Mutating a minibinder against a DUF4097 domain protein

The starting design is a helical minibinder of 67 residues, modelled against a DUF4097 domain-containing protein from Cytophagales. The target sequence may represent a single domain of that protein.

Target sequence: MTKHTWVQAVVMICSLLATACYFPENTEIKEYDETFSGVREIEVDGRFLEVSYEGRSGEKNIYLSAFLEVPEDRGFEVKYRQSGSKLKIELVGNSETIGWNFASKMDGFITLIGPEEIKLDLKCTSGSVDVMNVKHQEINLKANSGSVKLMGVEVETGNFSASSGSIRGEGISGELACKVNSGSIRLKDVLGDVKAKASSGSIKLEDVQGIADAQVNSGSIRLNNVRELGELKASSGSIRAENSGFGSKTAFHANSGSVKIETSSNLEDFDFDLSAGSGSLKVGDKSGSKSLKIDNNSKHTVRGNVGSGSIRISN

Starting design: MTEDEKLFAKVKEKFGDKLSTKEIYKLFNHIRLFIGPEAVDKDEDDLINSPNMSPFYRELLKEAKKR

Predicted complex (target, then binder):
């Protein structure tokens, strides 16, 4: 019933898009509207599509809405199959073209709405993965050149990656591991520990009620209002933290760049063991050049090392 | 015209010059499945504040008003 109605709407959409065609290859629109029951686990391979899941209180079914705007004769199709309580959705079709001089329209989405309690394993290549209002022991989200976005997610363990793109999240609880190769990681309002790695780009963490570990090879680490700083590493770039506390494993290392930390901790509650190849070291009113060691008879030592650059720690 | 076709036409009329084709389709489906087709007849502010409107679409519509 709704499928027949959607075919008529798809025809209307095709006529509008055909008037804007700049390429010789013909495009087609395909549309999907399905409902599934008894689903407790979803796996999506969305490739270039935008993939999203929104959890809703009291919802028991999965509603799938998908849309393709793709070249004809390449076999593009959204396929789905339910086996027991697992629903698998994938985009199939040949996206390879010879001579990228003619950009073909390859676009669309897979939108899912369902229960808040659901196991998700969602991935895309150049598209996006967006998840909202989900609770489960483990959630895995991956993009290659696209983005991963999260809001209102409760997990025990969350694994989020994007090769060339971004990870952005707000209102997350659990133990989080985030990785990008090229791009950014931005998280806000986290209840739990965060491990964030970026080869090229930036890491920005705000309002973390837990331990934050962060590593970049090239770029910056910016932390604000983090309960406990863990290991912070930047090969090339800077480490900056504000209103953040020290803990038993706080350590920072930068080969080229600077470390500036405004801590919420009392400096007298910690020992410090800092070193620099060139540049300056400062903790409160105490300073040094190649080495600065402060013994406050503490159980915990904050350790820091820079190759070239400076370390500045204040209250 | 079917009820779904009527709804799509209304969404397109109301937002077609502000939203992309993909955004129109997403909004249409969201209204149809979770808000109710009569919501499209509301003023934009009332639609944005519909109880079942996803925050993602609420934000999208607020940005569209600025366009």
């Amino acid at each position: 019933m709704t499928k027949h109605t959607w075919v008529q709407a798809v025809v209307m959409i095709c006529s509008l898009l055909a008037t804007a065609c700049y390429f010789p290859e013909n495009t087609e629109i395909k549309e999907y509207d399905e409902t599934f029951s008894g689903v407790r686990e979803i796996e999506v391979d969305g490739r270039f599509l935008e993939v999203s899941y929104e959890g809703r209180s009291g919802e028991k079914n999965i509603y799938l809405s998908a849309f393709l705007e793709v070249p004809e004769d390449r076999g593009f199709e959204v396929k789905y199959r339910q086996s027991g309580s697992k629903l698998k959705i994938e985009l199939v079709g040949n996206s390879e073209t010879i001579g990228w001089n003619f950009a073909s329209k390859m676009d669309g989405f897979i939108t899912l709405i369902g229960p808040e309690e659901i196991k998700l394993d969602l991935k895309c290549t150049s598209g996006s993965v967006d998840v909202m209002n989900v609770k489960h022991q483990e959630i895995n989200l991956k993009a290659n050149s696209g983005s991963v976005k999260l809001m209102g997610v409760e997990v025990e363990t969350g694994n989020f990656s994007a090769s060339s793109g971004s990870i952005r999240g707000e209102g997350i609880s659990g133990e989080l591991a985030c990785k990008v190769n090229s791009g950014s990681i931005r998280l806000k309002d986290v209840l739990g520990d965060v491990k964030a790695k970026a080869s090229s780009g930036s890491i920005k963490l705000e309002d973390v009620q837990g331990i934050a570990d962060a590593q970049v090879n090239s770029g910056s680490i910016r932390l604000n209002n983090v309960r406990e700083l863990g290991e912070l590493k930047a090969s090339s770039g800077s480490i900056r933290a504000e209103n953040s506390g020290f803990g038993s494993k706080t350590a920072f290392h930068a080969n080229s760049g600077s470390v500036k930390i405004e801590t919420s901790s009392n400096l007298e509650d910690f020992d410090f063991d800092l070193s620099a190849g060139s540049g300056s070291l400062k903790v409160g009113d105490k300073s040094g050049s190649k080495s600065l060691k402060i013994d406050n008879n503490s159980k915990h030592t904050v350790r820091g090392n820079v190759g070239s650059g400076s370390i500045r720690i204040s209250n | 015209m079917t009820e779904d076709e009527k709804l799509f036409a209304k969404v397109k009329e109301k937002f077609g010059d502000k939203l992309s084709t993909k955004e129109i389709y997403k909004l249409f489906n969201h209204i149809r499945l979770f808000i109710g087709p009569e919501a499209v007849d509301k003023d934009e502010d009332d639609l944005i504040n519909s109880p079942n409107m996803s925050p993602f679409y609420r934000e999208l519509l607020k940005e569209a008003k600025k366009r």

Every structure and outcome here is a computed view of the interface, and none comes from a measurement.

The binder lays its second helix across the target's strands. At one end, binder K22 and K26 form salt bridges with target E50, K22 also pairs with target D107, and binder Y25 rests on target E31, F67 and F109. Further along, binder N29 hydrogen bonds to target S65, binder R32 pairs with target D33, and binder F34 sits against target R56, Y63 and I113. In a binder loop, N52 makes a backbone hydrogen bond to target R56, and S54 hydrogen bonds to target E54. P55 and F56, in the binder's fifth helix, lean on target M132. Each trial mutates the best design so far, called the incumbent.

Trial 1 is F56W, in the binder's fifth helix. The predicted affinity of this variant, set against the starting design, comes out ahead. The phenylalanine touches target D130 and M132. Tryptophan keeps both and extends over target S52, Y53, E54 and V131. Its larger ring system probably covers strand surface that phenylalanine cannot reach. The F56W design becomes the incumbent.

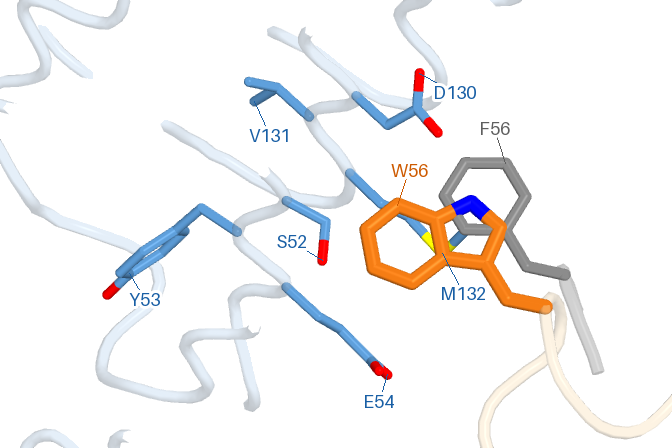
F56W is shown with the old side chain in gray, the new one in orange, and target S52, Y53, E54, D130, V131 and M132 in blue. Throughout, dashed lines are the polar contacts of just the one model drawn; the description keeps to bonds found in a majority of the models.

Trial 2 is N29R, in the binder's second helix. For binding to the target, the mutation is predicted to be harmful. Asparagine lies against target S65 and hydrogen bonds to it. With arginine, the binder cannot be placed reliably, so there are no new contacts to interpret. One possibility is that so long a side chain does not fit where the helix runs close to the strands. N29 stays.

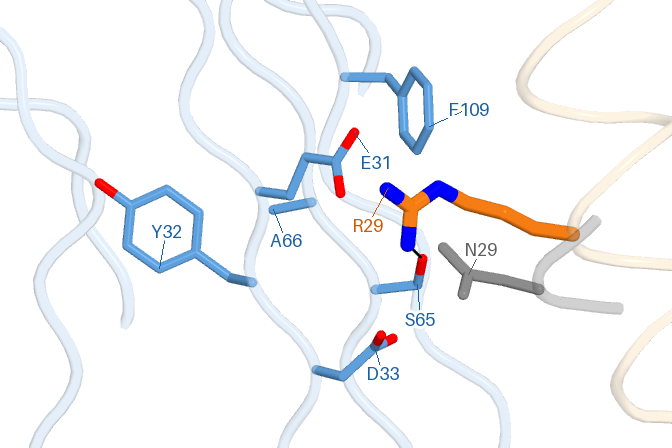
N29R is shown with target E31, Y32, D33, S65, A66 and F109.

Trial 3 is M53Q, in a binder loop. Placed in the incumbent, it seems unfavorable to modelled binding. Methionine only grazes target R56, yet the glutamine variant yields no trustworthy arrangement of the complex. So faint a contact does not explain the result. The incumbent keeps M53.

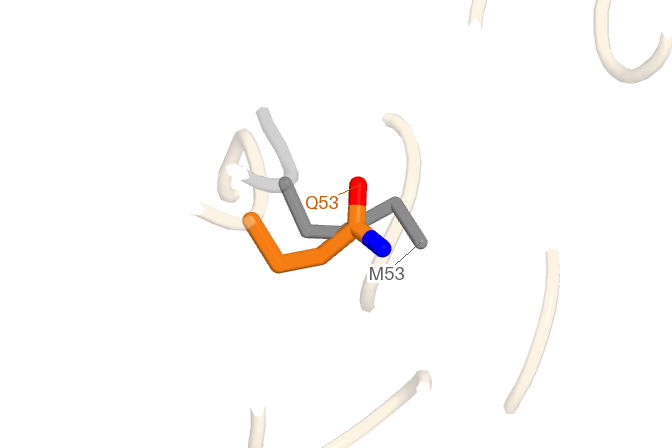
M53Q is shown with no target residue near enough to be drawn.

Trial 4 is R32K, in the second helix. In computed affinity, the variant comes out about even with the incumbent. Arginine forms a salt bridge with target D33, and lysine forms one too. This suggests that a positive charge within reach of the aspartate matters more than the group that carries it. With no clear gain, R32 is retained.

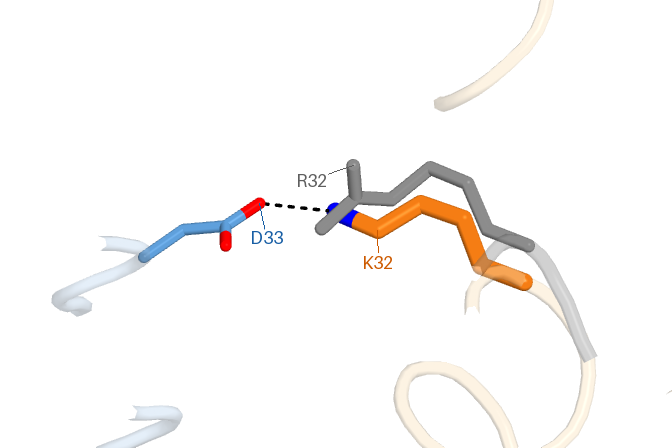
R32K is shown beside target D33.

Trial 5 is F8K, in the binder's first helix. For predicted binding, the mutation is beneficial. Phenylalanine has no consistent contact with the target, whereas lysine reaches target E31 and forms a salt bridge. Nearby, binder Y25 trades its hydrogen bond to target E31 for one to the backbone of target Y32. The likely benefit is the new charge pair, which draws the first helix into the interface. F8K is carried forward with F56W.

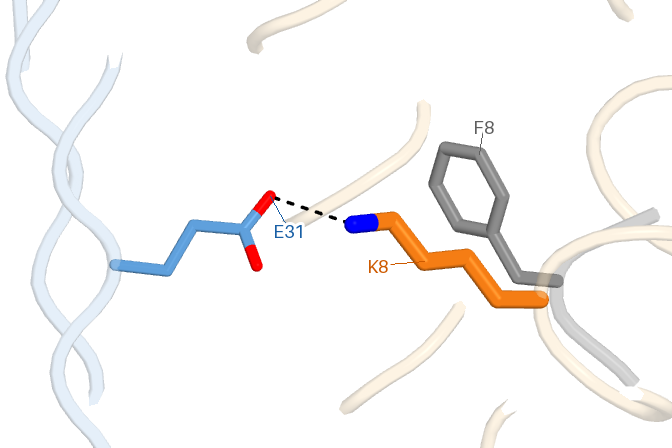
F8K is shown beside target E31.

Trial 6 is Y25M, in the second helix. It appears to be of little consequence for modelled binding. Methionine lies on target E31, F67 and F109 as tyrosine does, but gives up the hydrogen bond to the backbone of target Y32. Binder K22 also shifts its packing from target F67 to E50. Covering this partly aromatic patch seems to count for more than the tyrosine hydroxyl does. The incumbent keeps Y25.

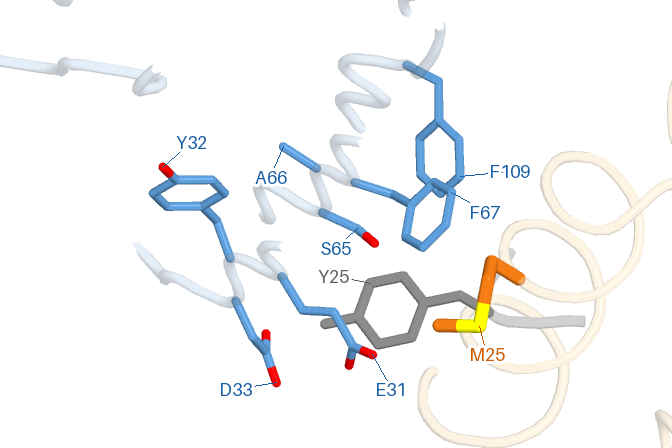
Y25M is shown among target residues including E31, Y32, F67 and F109.

Trial 7 is H30E, also in the second helix. Set against the incumbent, its predicted affinity comes out behind. Histidine only brushes target R56 and I113, while glutamate gains a salt bridge with R56, so the contacts alone do not account for the loss. The bridge may fail to repay the cost of stripping water from a carboxylate, or added negative charge may suit this largely acidic face poorly. The mutation is dropped.

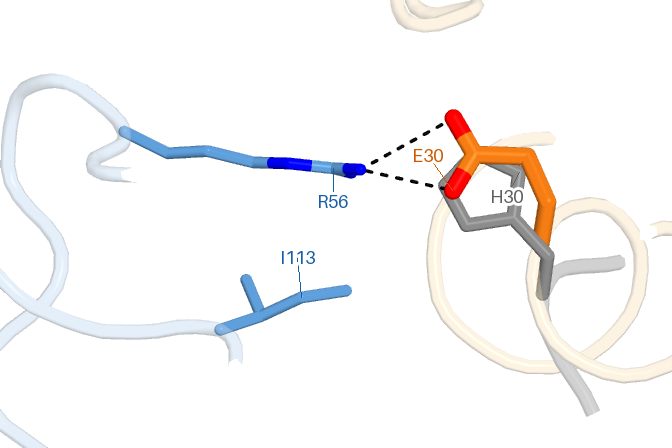
H30E is shown with target R56 and I113.

Trial 8 is R32F. For binding to the target, it is predicted to be very harmful. The salt bridge from the second helix to target D33 disappears, and phenylalanine finds no lasting contact in its place. The binder shifts on the target, and its Y25 loses the hydrogen bond to the backbone of target Y32. Since lysine is tolerated here and a neutral ring is not, the charge pair probably helps hold the helix in position. R32 stays.

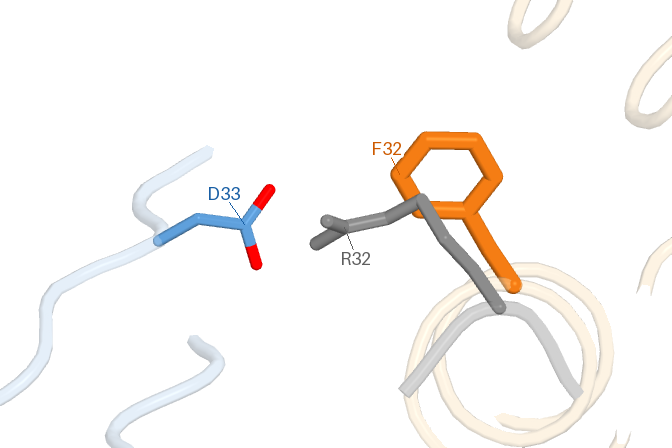
R32F is shown with target D33.

Trial 9 is F34Y, in the second helix. In the incumbent, it looks unfavorable to computed binding. Phenylalanine sits against target R56, Y63 and I113. Tyrosine keeps R56 and I113 but exchanges Y63 for target E54. Elsewhere, binder K22 gains packing against target E50, binder Y25 loses its hydrogen bond to the target Y32 backbone, and binder W56 loses touch with target S52. Making room for the hydroxyl may move the ring and disturb the wider fit. F34 is kept.

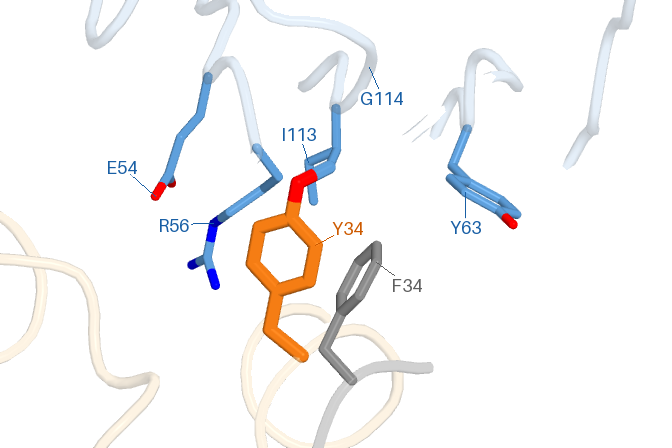
F34Y is shown with target E54, R56, Y63, I113 and G114.

Trial 10 is P55I, in the fifth helix. The variant's expected affinity falls behind the incumbent's. Proline and isoleucine both rest on target M132, so the contacts offer no explanation. Proline restricts the backbone and often suits the start of a helix, and it may help to position binder W56 next door. P55 remains.

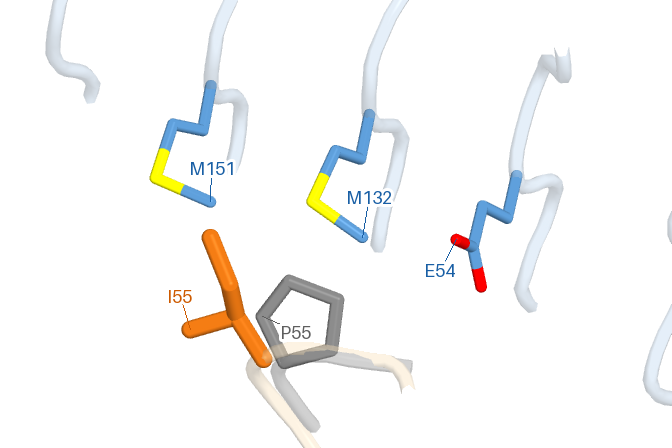
P55I is shown with target E54, M132 and M151.

Trial 11 is L33R, in the second helix. The mutation benefits predicted binding. Leucine lies against target Y63, and arginine preserves that contact while adding a salt bridge to target D33. Binder K22 gains packing against target E50, and binder Y25 loses its hydrogen bond to the target Y32 backbone. Arginine plausibly suits this spot because its hydrocarbon stem can stand in for leucine while its charged tip meets an acidic surface. L33R joins F8K and F56W in the incumbent.

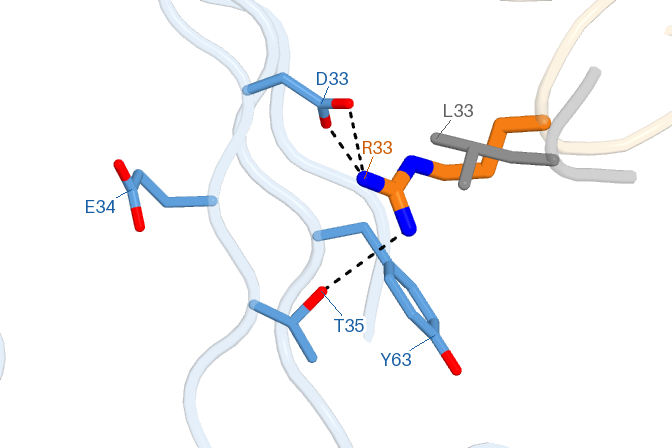
L33R is shown with target D33, E34, T35 and Y63.

Trial 12 is K8A, in the first helix. Placed in the incumbent, it seems to work against modelled binding. The salt bridge to target E31 is gone, and the binder sits differently. Binder A8 now touches target L17 and binder F28 touches target I13, both in a hydrophobic stretch near the target's N-terminus. Packing is lost between binder K22 and target E50, and between binder N29 and target S65. Lysine has now fared better than both a large and a small nonpolar residue, which points to its charge as the useful feature. K8 stays.

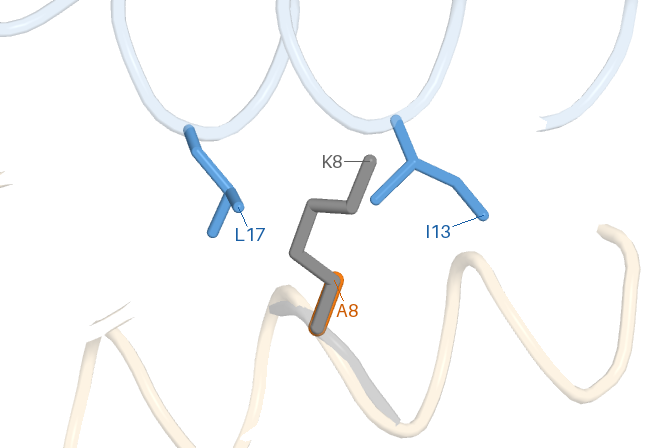
K8A is shown with target I13 and L17, with the old binder laid onto the new pose.

Trial 13 is N29S, in the second helix. Its computed affinity comes out ahead of the incumbent's. In the incumbent, asparagine still touches target S65 but no longer makes the hydrogen bond seen in the starting design. Serine restores that bond. Taken with the arginine result, this suggests a tight space best served by a short polar side chain. N29S is carried forward.

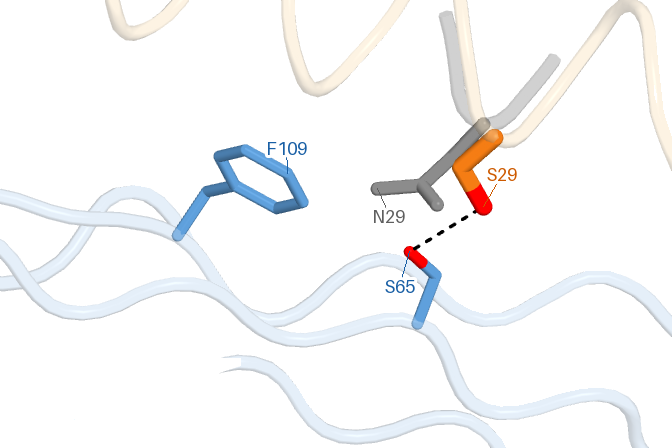
N29S is shown with target S65 and F109.

Trial 14 is K22M, in the second helix. For predicted binding, the mutation is severely harmful. Methionine keeps lysine's packing against target F67, D107, G108 and F109, but it loses contact with target E50 and forms no salt bridge to either E50 or D107. Binder Y25 also comes away from target I29. Because a side chain of similar size preserves most of the packing, the missing charge is the likely cause. K22 is retained.

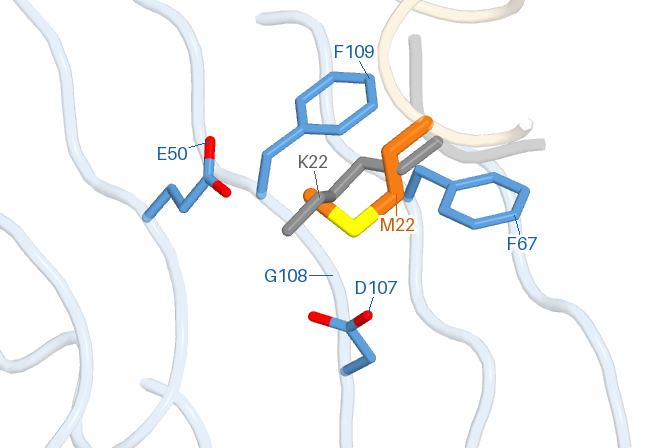
K22M is shown with target E50, F67, D107, G108 and F109.

The best design overall is the incumbent from trial 13, which carries F8K, N29S, L33R and F56W. It is predicted to bind far better than the starting design, and its interface is modelled with confidence. In this model binder R33 still lies against target Y63, but its salt bridge to target D33 is absent, so that bridge is an uncertain part of the gain.

Final design: MTEDEKLKAKVKEKFGDKLSTKEIYKLFSHIRRFIGPEAVDKDEDDLINSPNMSPWYRELLKEAKKR

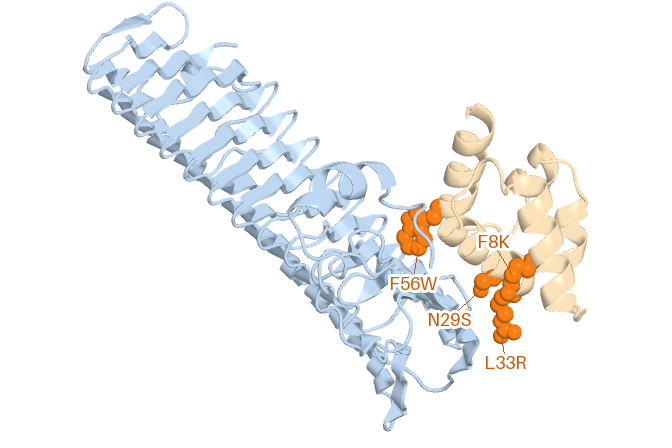
The whole final complex is shown with the target in pale blue, the binder in pale orange, and the side chains that differ from the start as orange spheres.

Against this target, the predictions favor a binder that presents positive charges to the acidic residues on the strands. The strongest evidence is for binder K22, against target E50 and D107, and for arginine or lysine at binder position 32, against target D33. Lysine at binder position 8 adds a pairing with target E31, and arginine is preferred to leucine at binder position 33. Binder K26 and the loop residues N52 and S54 keep their polar contacts, though no trial tests them.

Among these charges, the predictions favor side chains sized to the local surface. On the binder, that means tryptophan at 56 to span the strands around target S52 and M132, serine at 29 to hydrogen bond with target S65, and phenylalanine at 34 against target Y63 and I113. Either tyrosine or methionine serves at 25, over target F67 and F109. The binder changes to avoid most are nonpolar replacements for the charges at 22 and 32. The predictions also disfavor losing the charge at 8, arginine at 29, glutamate at 30, tyrosine at 34, glutamine for M53 and isoleucine for P55.